# Fitting a minibinder to a bacterial prolyl isomerase

The target was a bacterial peptidyl-prolyl cis-trans isomerase, an enzyme of the kind that assists protein folding by interconverting the cis and trans forms of peptide bonds before proline.

Target sequence: MSVATKGSTVKVHYTGKLKDGTVFDSSENREPLQFTVGDGNMIKGFDTAVSGMEVGQDKSITIPCAEAYGDKRDDMMIDVPVEQVPADIKPEVGMDLSIQNQQGQPVPVKVVHVDEQKITLDANHPLAGEDLVFDIKLVEVG

The site combined a largely aromatic pocket, bordered by polar and charged residues, with neighbouring strands that offered backbone hydrogen bonds and nonpolar surface. The starting binder, 72 residues long, set its second helix against the pocket and its N-terminal tail along the strands.

Starting binder: QNYRIEPVKPSDLSADELEKLGEKRFKEAQGDPKKARMLFMFLLYVRRMIRLGFDFLSDYLLEPYREAVFNQ

Structure prediction before any mutation:
Amino acid sequence: MSVATKGSTVKVHYTGKLKDGTVFDSSENREPLQFTVGDGNMIKGFDTAVSGMEVGQDKSITIPCAEAYGDKRDDMMIDVPVEQVPADIKPEVGMDLSIQNQQGQPVPVKVVHVDEQKITLDANHPLAGEDLVFDIKLVEVG
Amino acid sequence: QNYRIEPVKPSDLSADELEKLGEKRFKEAQGDPKKARMLFMFLLYVRRMIRLGFDFLSDYLLEPYREAVFNQ
Repeated sequence: MSVATKGSTVKVHYTGKLKDGTVFDSSENREPLQFTVGDGNMIKGFDTAVSGMEVGQDKSITIPCAEAYGDKRDDMMIDVPVEQVPADIKPEVGMDLSIQNQQGQPVPVKVVHVDEQKITLDANHPLAGEDLVFDIKLVEVG
Repeated sequence: QNYRIEPVKPSDLSADELEKLGEKRFKEAQGDPKKARMLFMFLLYVRRMIRLGFDFLSDYLLEPYREAVFNQ
């Protein structure tokens, strides 16, 4: 009986999902993810979930967005009058654009609202505010 | 209030190339937990974009990962 403990080198398969069930990543068609339990190489919760698992066991964990890509911030929403949108850009909800700050650094944004007066741009990371769900299967210890 | 709006600049490497490089760097980062965790988060992001059908990523979203992926 092979049980994962702190310090064990393990191989796991995982499926990463958003809170709505949408799969964003899976190791199913790749080599299993290899790491050492308890050494801090993984997202918080992977070590805890794998510790004590037997080979062949499954577990599901949820990583809160604060521990993943961060919370969504309202102060990263930017309203731009339609007059300031370049004529060669036809903004649509879901469109990815770039804006430059005063220092000339580009900031990626997504259009989240369009009306006759303005567009609203979301400067948050694309995965901000997303809790991540991982289904984990322990496939090997040692 | 005076933002300069432009199309997103694509990454120099394809999403597939970024994934392969990230995997290499993640294996190399064993023993450096902060760097390894950052690279795993990078890989999750890249893989989602590949699944969504992107051939290239937004170059600007790579900035937090540039040192870990490209330098050293």

Each step edited the template, meaning the best design so far, and was compared with it. The structures and binding effects described here are plausible, but all were predicted and none was measured.

## Step 1: F40V

With F40V, the design ranked far worse. Binder F40, on helix 2, had sat among target Y14, L33, M42, I43 and F46, whereas the valine variant found no reliable pose. A short, branched side chain probably could not fill the space that the ring had occupied.

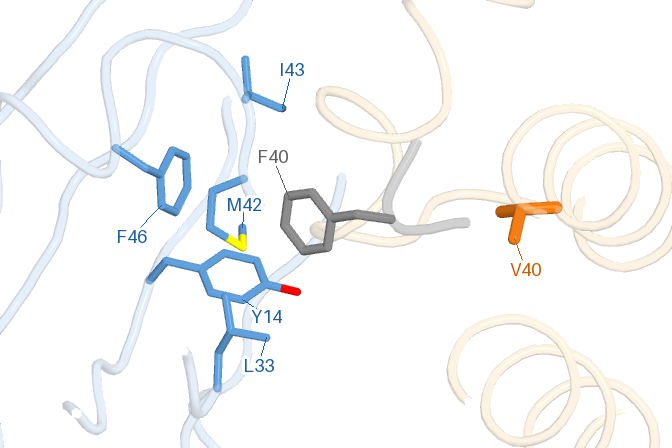
F40V overlaid on the template pose near target Y14, L33, M42, I43 and F46, with the old side chain gray, the new one orange and target residues blue. The close-ups each come from a single predicted structure, whose polar contacts are dashed; a bond that most other predictions lack is treated as absent in the text.

## Step 2: R47M

R47M was expected to reduce affinity greatly. On helix 2, binder R47 had made a hydrogen bond to target Y14 and a salt bridge to D25, despite the like charge of target R30 nearby. Methionine can reproduce neither interaction, which may explain why the variant could not be placed with confidence.

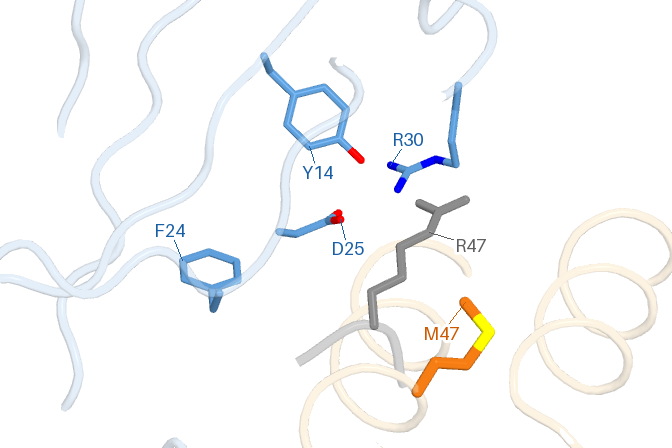
R47M overlaid on the template pose near target Y14, F24, D25 and R30.

## Step 3: F26L and Y45L

The modelled interface improved with F26L and Y45L, and the pair entered the template. On helix 1, binder L26 only grazed target L33, against which the phenylalanine had rested. On helix 2, L45 kept the contact with target H125 and added P126, although the backbone hydrogen bond to Y69 disappeared.

Elsewhere, binder E23 and K27 formed salt bridges with target R30 and E31, respectively, and binder P33 reached target N41. The smaller side chains may have let the helices settle differently, but neither edit could be credited alone.

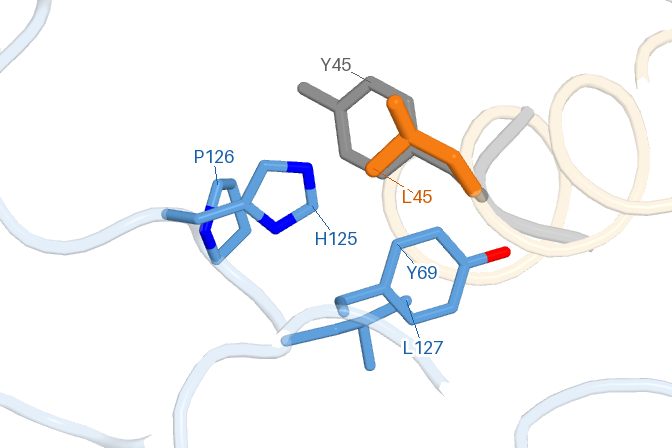
Y45L beside target Y69, H125, P126 and L127.

## Step 4: S58I

S58I ranked far worse and left the pose uncertain. Binder S58, in the loop before helix 3, had made only glancing contact with target P108, too little to explain the result. A bulky, β-branched residue may have disturbed the loop's shape.

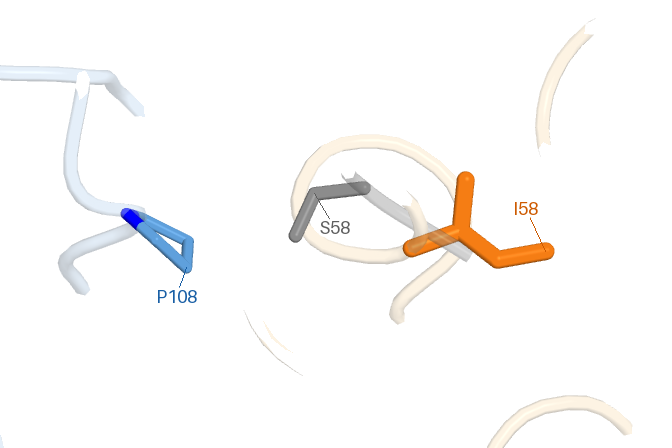
S58I overlaid on the template pose near target P108.

## Step 5: R48K

Predicted affinity fell with R48K. At this helix 2 position, lysine kept the positive charge and lay against target F24 and L127, just as arginine had. The contacts did not reveal the difference, though arginine's flat guanidinium group may have covered the nonpolar patch better.

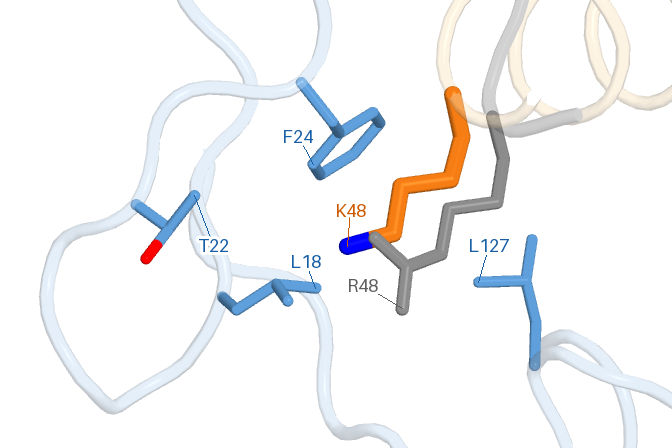
R48K beside target L18, T22, F24 and L127.

## Step 6: E19N and F54L

Together, E19N and F54L made the modelled interface deteriorate sharply, and no dependable pose remained. Binder E19 on helix 1 had brushed target R30, while F54, in the loop after helix 2, had leaned on target D96. The loss of either the negative charge or the ring could have been responsible.

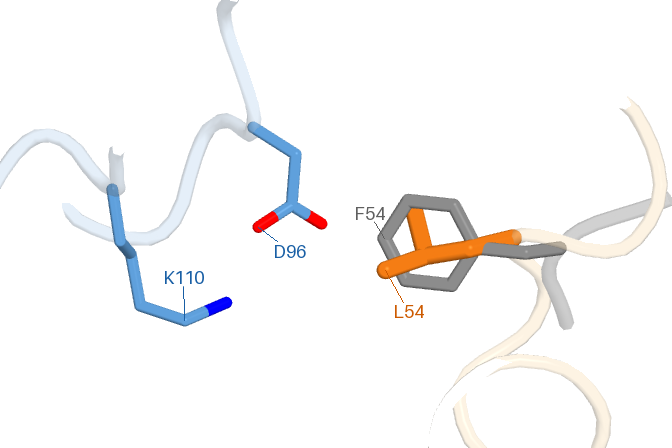
F54L with target D96 and K110.

## Step 7: E6R and P7S

The tail edits E6R and P7S ranked far worse, with the binder's placement unresolved. Binder E6 had shared a backbone hydrogen bond with target S98, and P7 had lightly touched I89 and S98. Arginine can make the same backbone bond, so the charge reversal or the loss of proline's rigidity was a likelier cause.

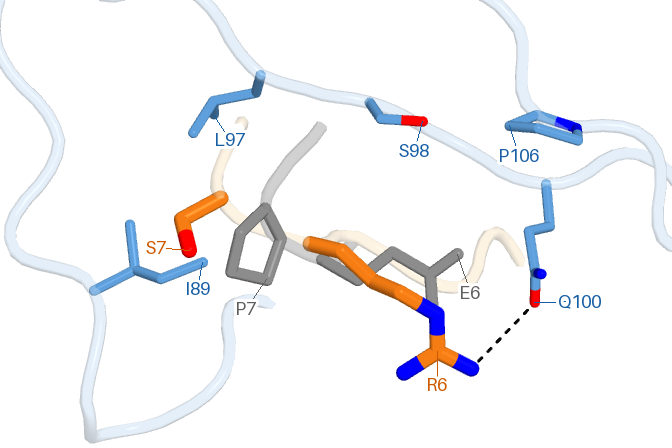
E6R and P7S with target I89, L97, S98, Q100 and P106.

## Step 8: R37M and R48T

A large drop in affinity was predicted for R37M with R48T, both on helix 2. Binder R37 had hydrogen-bonded to the backbone of target G40 and N41 and rested on M42, while R48 had covered target F24 and L127. The variant had no convincing pose. Methionine lacks arginine's side-chain donors and threonine lacks its reach, but the two effects could not be separated.

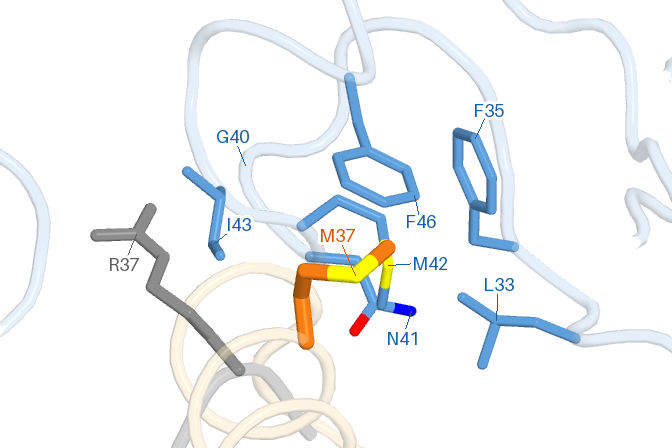
R37M overlaid on the template pose near target G40, N41, M42 and I43.

## Step 9: R48F

R48F was expected to enhance affinity and was carried forward. Binder F48 retained the contacts with target F24 and L127 and added P126, while binder L45 came against target Y69. The gain came despite the loss of the salt bridges made by binder E23 and K27. Read alongside the lysine variant, this suggested that the patch favored a broad, flat side chain and did not need a charge.

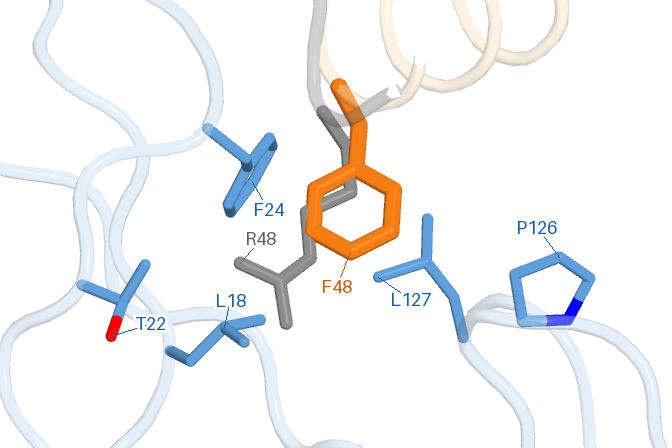
R48F beside target L18, T22, F24, P126 and L127.

## Step 10: V8L

The modelled interface deteriorated markedly with V8L. In the binder's tail, V8 had nestled against target L97, but leucine held no stable contact. Binder Q1 and N2 lost their hydrogen bonds to target Q84, and Y3 left target V80. The longer side chain apparently unseated the tail, and new contacts from binder M49 and F54 to target P108 did not compensate.

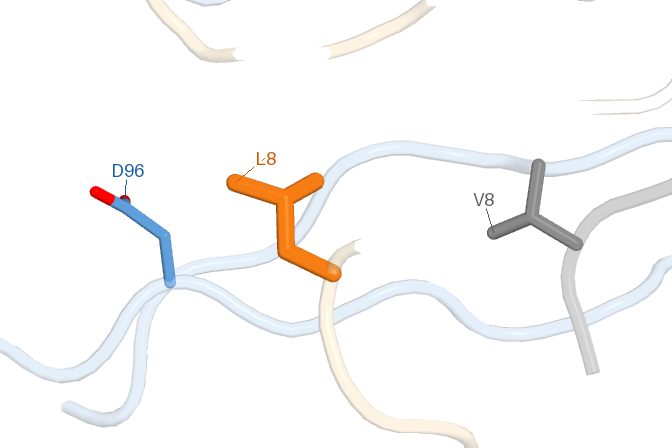
V8L near target D96, with the old binder overlaid on the new pose.

## Step 11: M49F

M49F left the ranking essentially unchanged and was not kept. Both side chains lay on target P126 from helix 2, so the ring seemed to add little. Binder P33 gained a contact with target D39, while binder N2 lost its hydrogen bond to target Q84 and binder Y60 drew away from target V107.

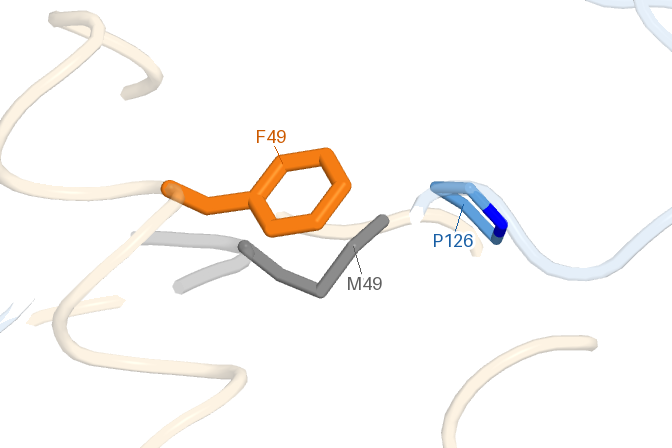
M49F beside target P126.

## Step 12: R47V

R47V ranked far worse, yielding no trustworthy pose. Like methionine, valine could not replace binder R47's hydrogen bond to target Y14 or its salt bridge to D25. That both a long and a short nonpolar residue fared badly pointed to the importance of the charged tip.

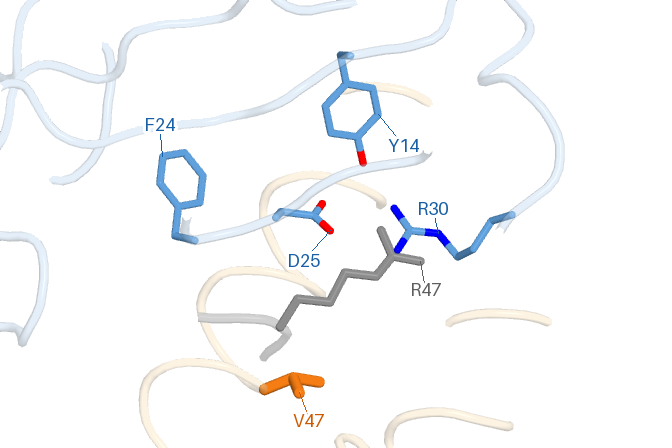
R47V overlaid on the template pose near target Y14, F24, D25 and R30.

## Step 13: P33D

P33D was expected to reduce affinity. At the start of helix 2, binder P33 had rested on target G40, whereas aspartate met N41 and hydrogen-bonded to it. Binder R37 also gained a hydrogen bond to the backbone of target M42. However, binder Q1, L45 and M49 lost their respective contacts with target Q84, Y69 and P126, and these distant losses may have outweighed the local gains.

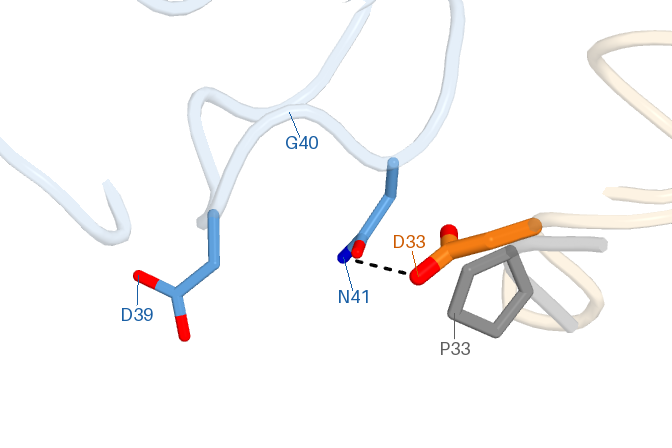
P33D beside target D39, G40 and N41.

## Step 14: P33G

P33G ranked better and became part of the template. Binder G33 only skimmed target D39 and N41, and binder R37 lost its hydrogen bond to the backbone of target G40, so the contacts did not account for the gain. Since aspartate had ranked worse, removing proline was not sufficient. Having no side chain may have eased the approach to this target loop.

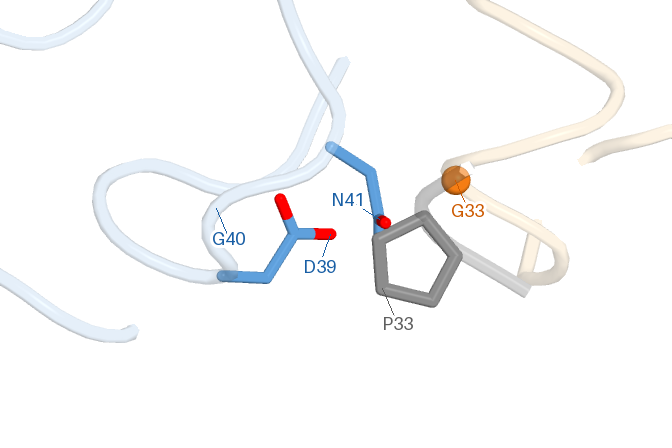
P33G beside target D39, G40 and N41.

## Step 15: Y3I and F48R

Combining Y3I with F48R was expected to reduce affinity substantially. In the tail, binder Y3 had spanned target I78, V80 and I99 and made a backbone hydrogen bond to Q84; isoleucine kept only I99. Arginine at binder position 48 gave up target P126, while binder L45 and L61 lost target Y69 and H125, respectively. The reversion undid an earlier gain, so the share owed to Y3I remained uncertain.

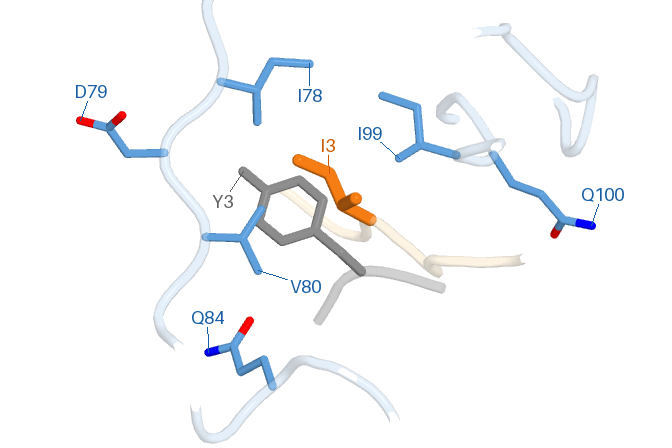
Y3I beside target I78, V80, Q84 and I99.

## Step 16: K34H

With K34H, the modelled interface deteriorated. Binder K34, early in helix 2, had lain against target N41, but histidine found no lasting partner, and binder F48 slipped off target P126. Lysine's length and flexibility probably suited the gap better than a short, rigid ring.

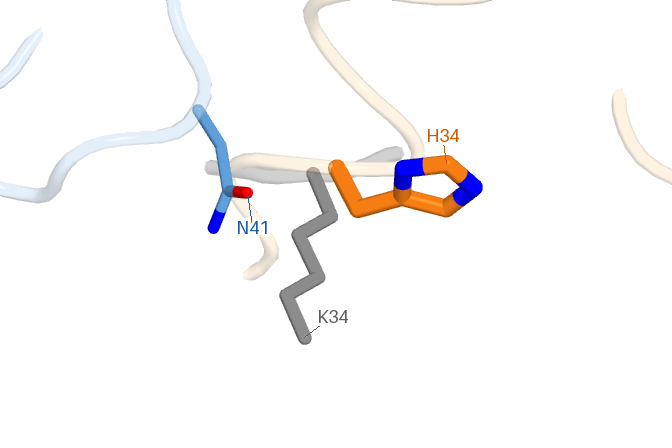
K34H near target N41.

## Step 17: R51Y

R51Y ranked about level with the template, which stayed as it was. Late in helix 2, binder R51 had touched target V23 and F24 and hydrogen-bonded to the V23 backbone. Tyrosine lay on T22 and F24 instead, and binder F48 reached target L18. The new packing seemed roughly to repay the lost hydrogen bond.

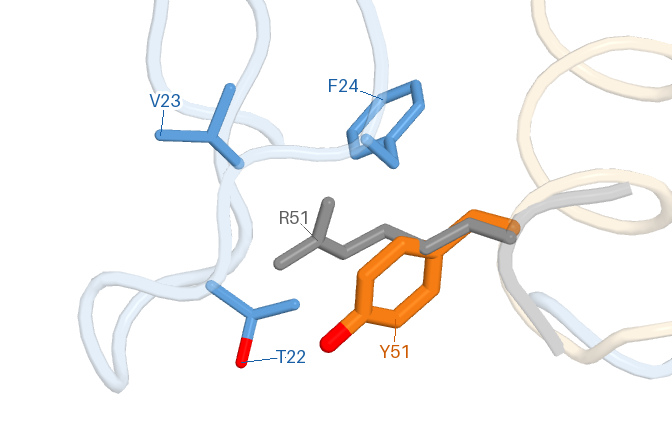
R51Y beside target T22, V23 and F24.

## Step 18: F40M

Lower affinity was predicted for F40M. Methionine preserved the contacts with target Y14, L33 and F46 but exchanged I43 for F134, and the pose shifted. Binder M49 and F54 gained contacts around target S98, P106 and P108, while binder Q1 and Y3 lost their hold on target Q84, I78 and V80. Methionine apparently filled the pocket better than valine had, yet positioned the binder less well than phenylalanine.

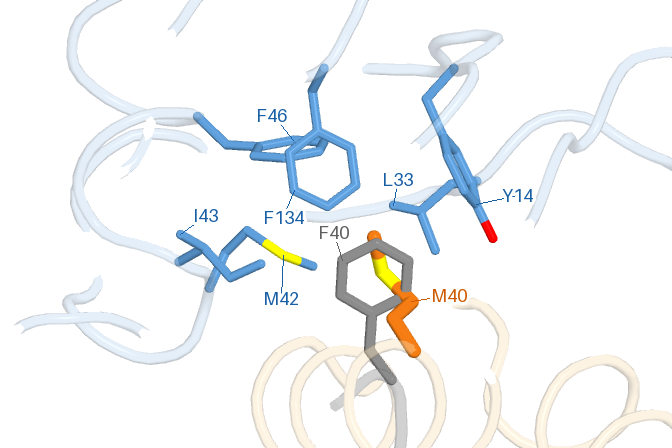
F40M among target Y14, L33, M42, I43, F46 and F134.

## Step 19: Q30H and R47Y

Q30H with R47Y ranked far worse, and no pose emerged clearly. Binder Q30, in the loop before helix 2, had touched target Q34. At binder position 47, tyrosine could in principle hydrogen-bond to target Y14 but could not form a salt bridge with D25. The earlier edits there made arginine's loss the likely cause, although Q30H was never tested alone.

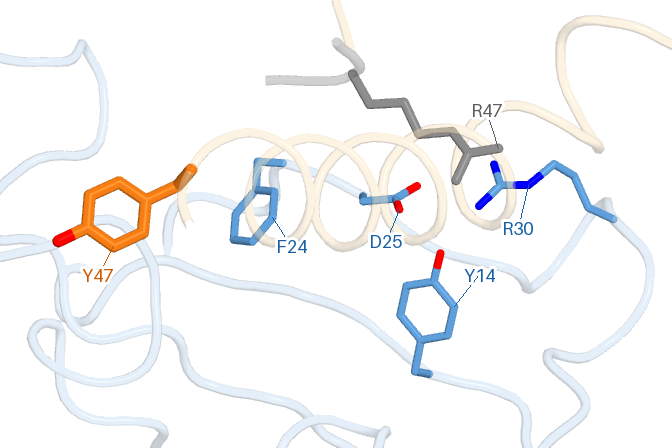
R47Y overlaid on the template pose near target Y14, F24, D25 and R30.

## The resulting design

The best design carried F26L, P33G, Y45L and R48F. It ranked far better than the starting binder, and its interface was predicted with confidence.

Final binder: QNYRIEPVKPSDLSADELEKLGEKRLKEAQGDGKKARMLFMFLLLVRFMIRLGFDFLSDYLLEPYREAVFNQ

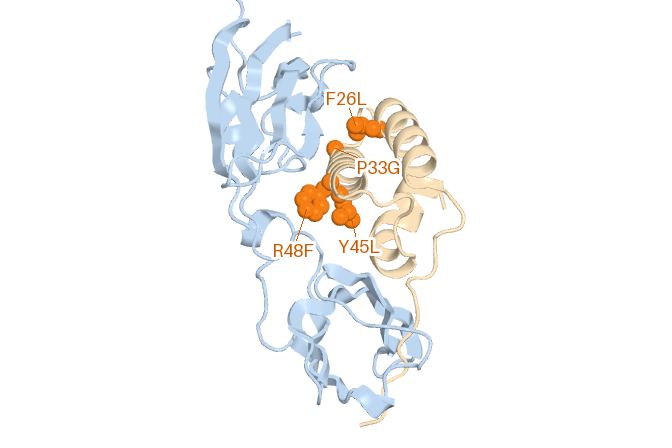
The whole final complex, with the target pale blue, the binder pale orange and the side chains that differ from the start as orange spheres.

## What the target wants from a binder

The predictions favored an interface built on helix 2. Binder position 40 called for phenylalanine in the pocket of target Y14, L33, I43 and F46, and position 47 for arginine directed at target Y14 and D25. Position 48 did best with an aromatic ring over target F24, P126 and L127. Near target D39 to N41, glycine was preferred at binder position 33 and lysine at 34. Leucines at binder positions 26 and 45 helped as a pair, while positions 49 and 51 accepted aromatic residues without benefit.

The tail supplied a second foothold, through backbone hydrogen bonds to target S98 and Q100 and the packing of binder Y3, I5 and V8. The models argued against leucine at binder position 8, isoleucine at 58, aspartate at 33 and nonpolar replacements for R47. They also cautioned against judging an edit by its own contacts, since several local changes loosened distant parts of the interface.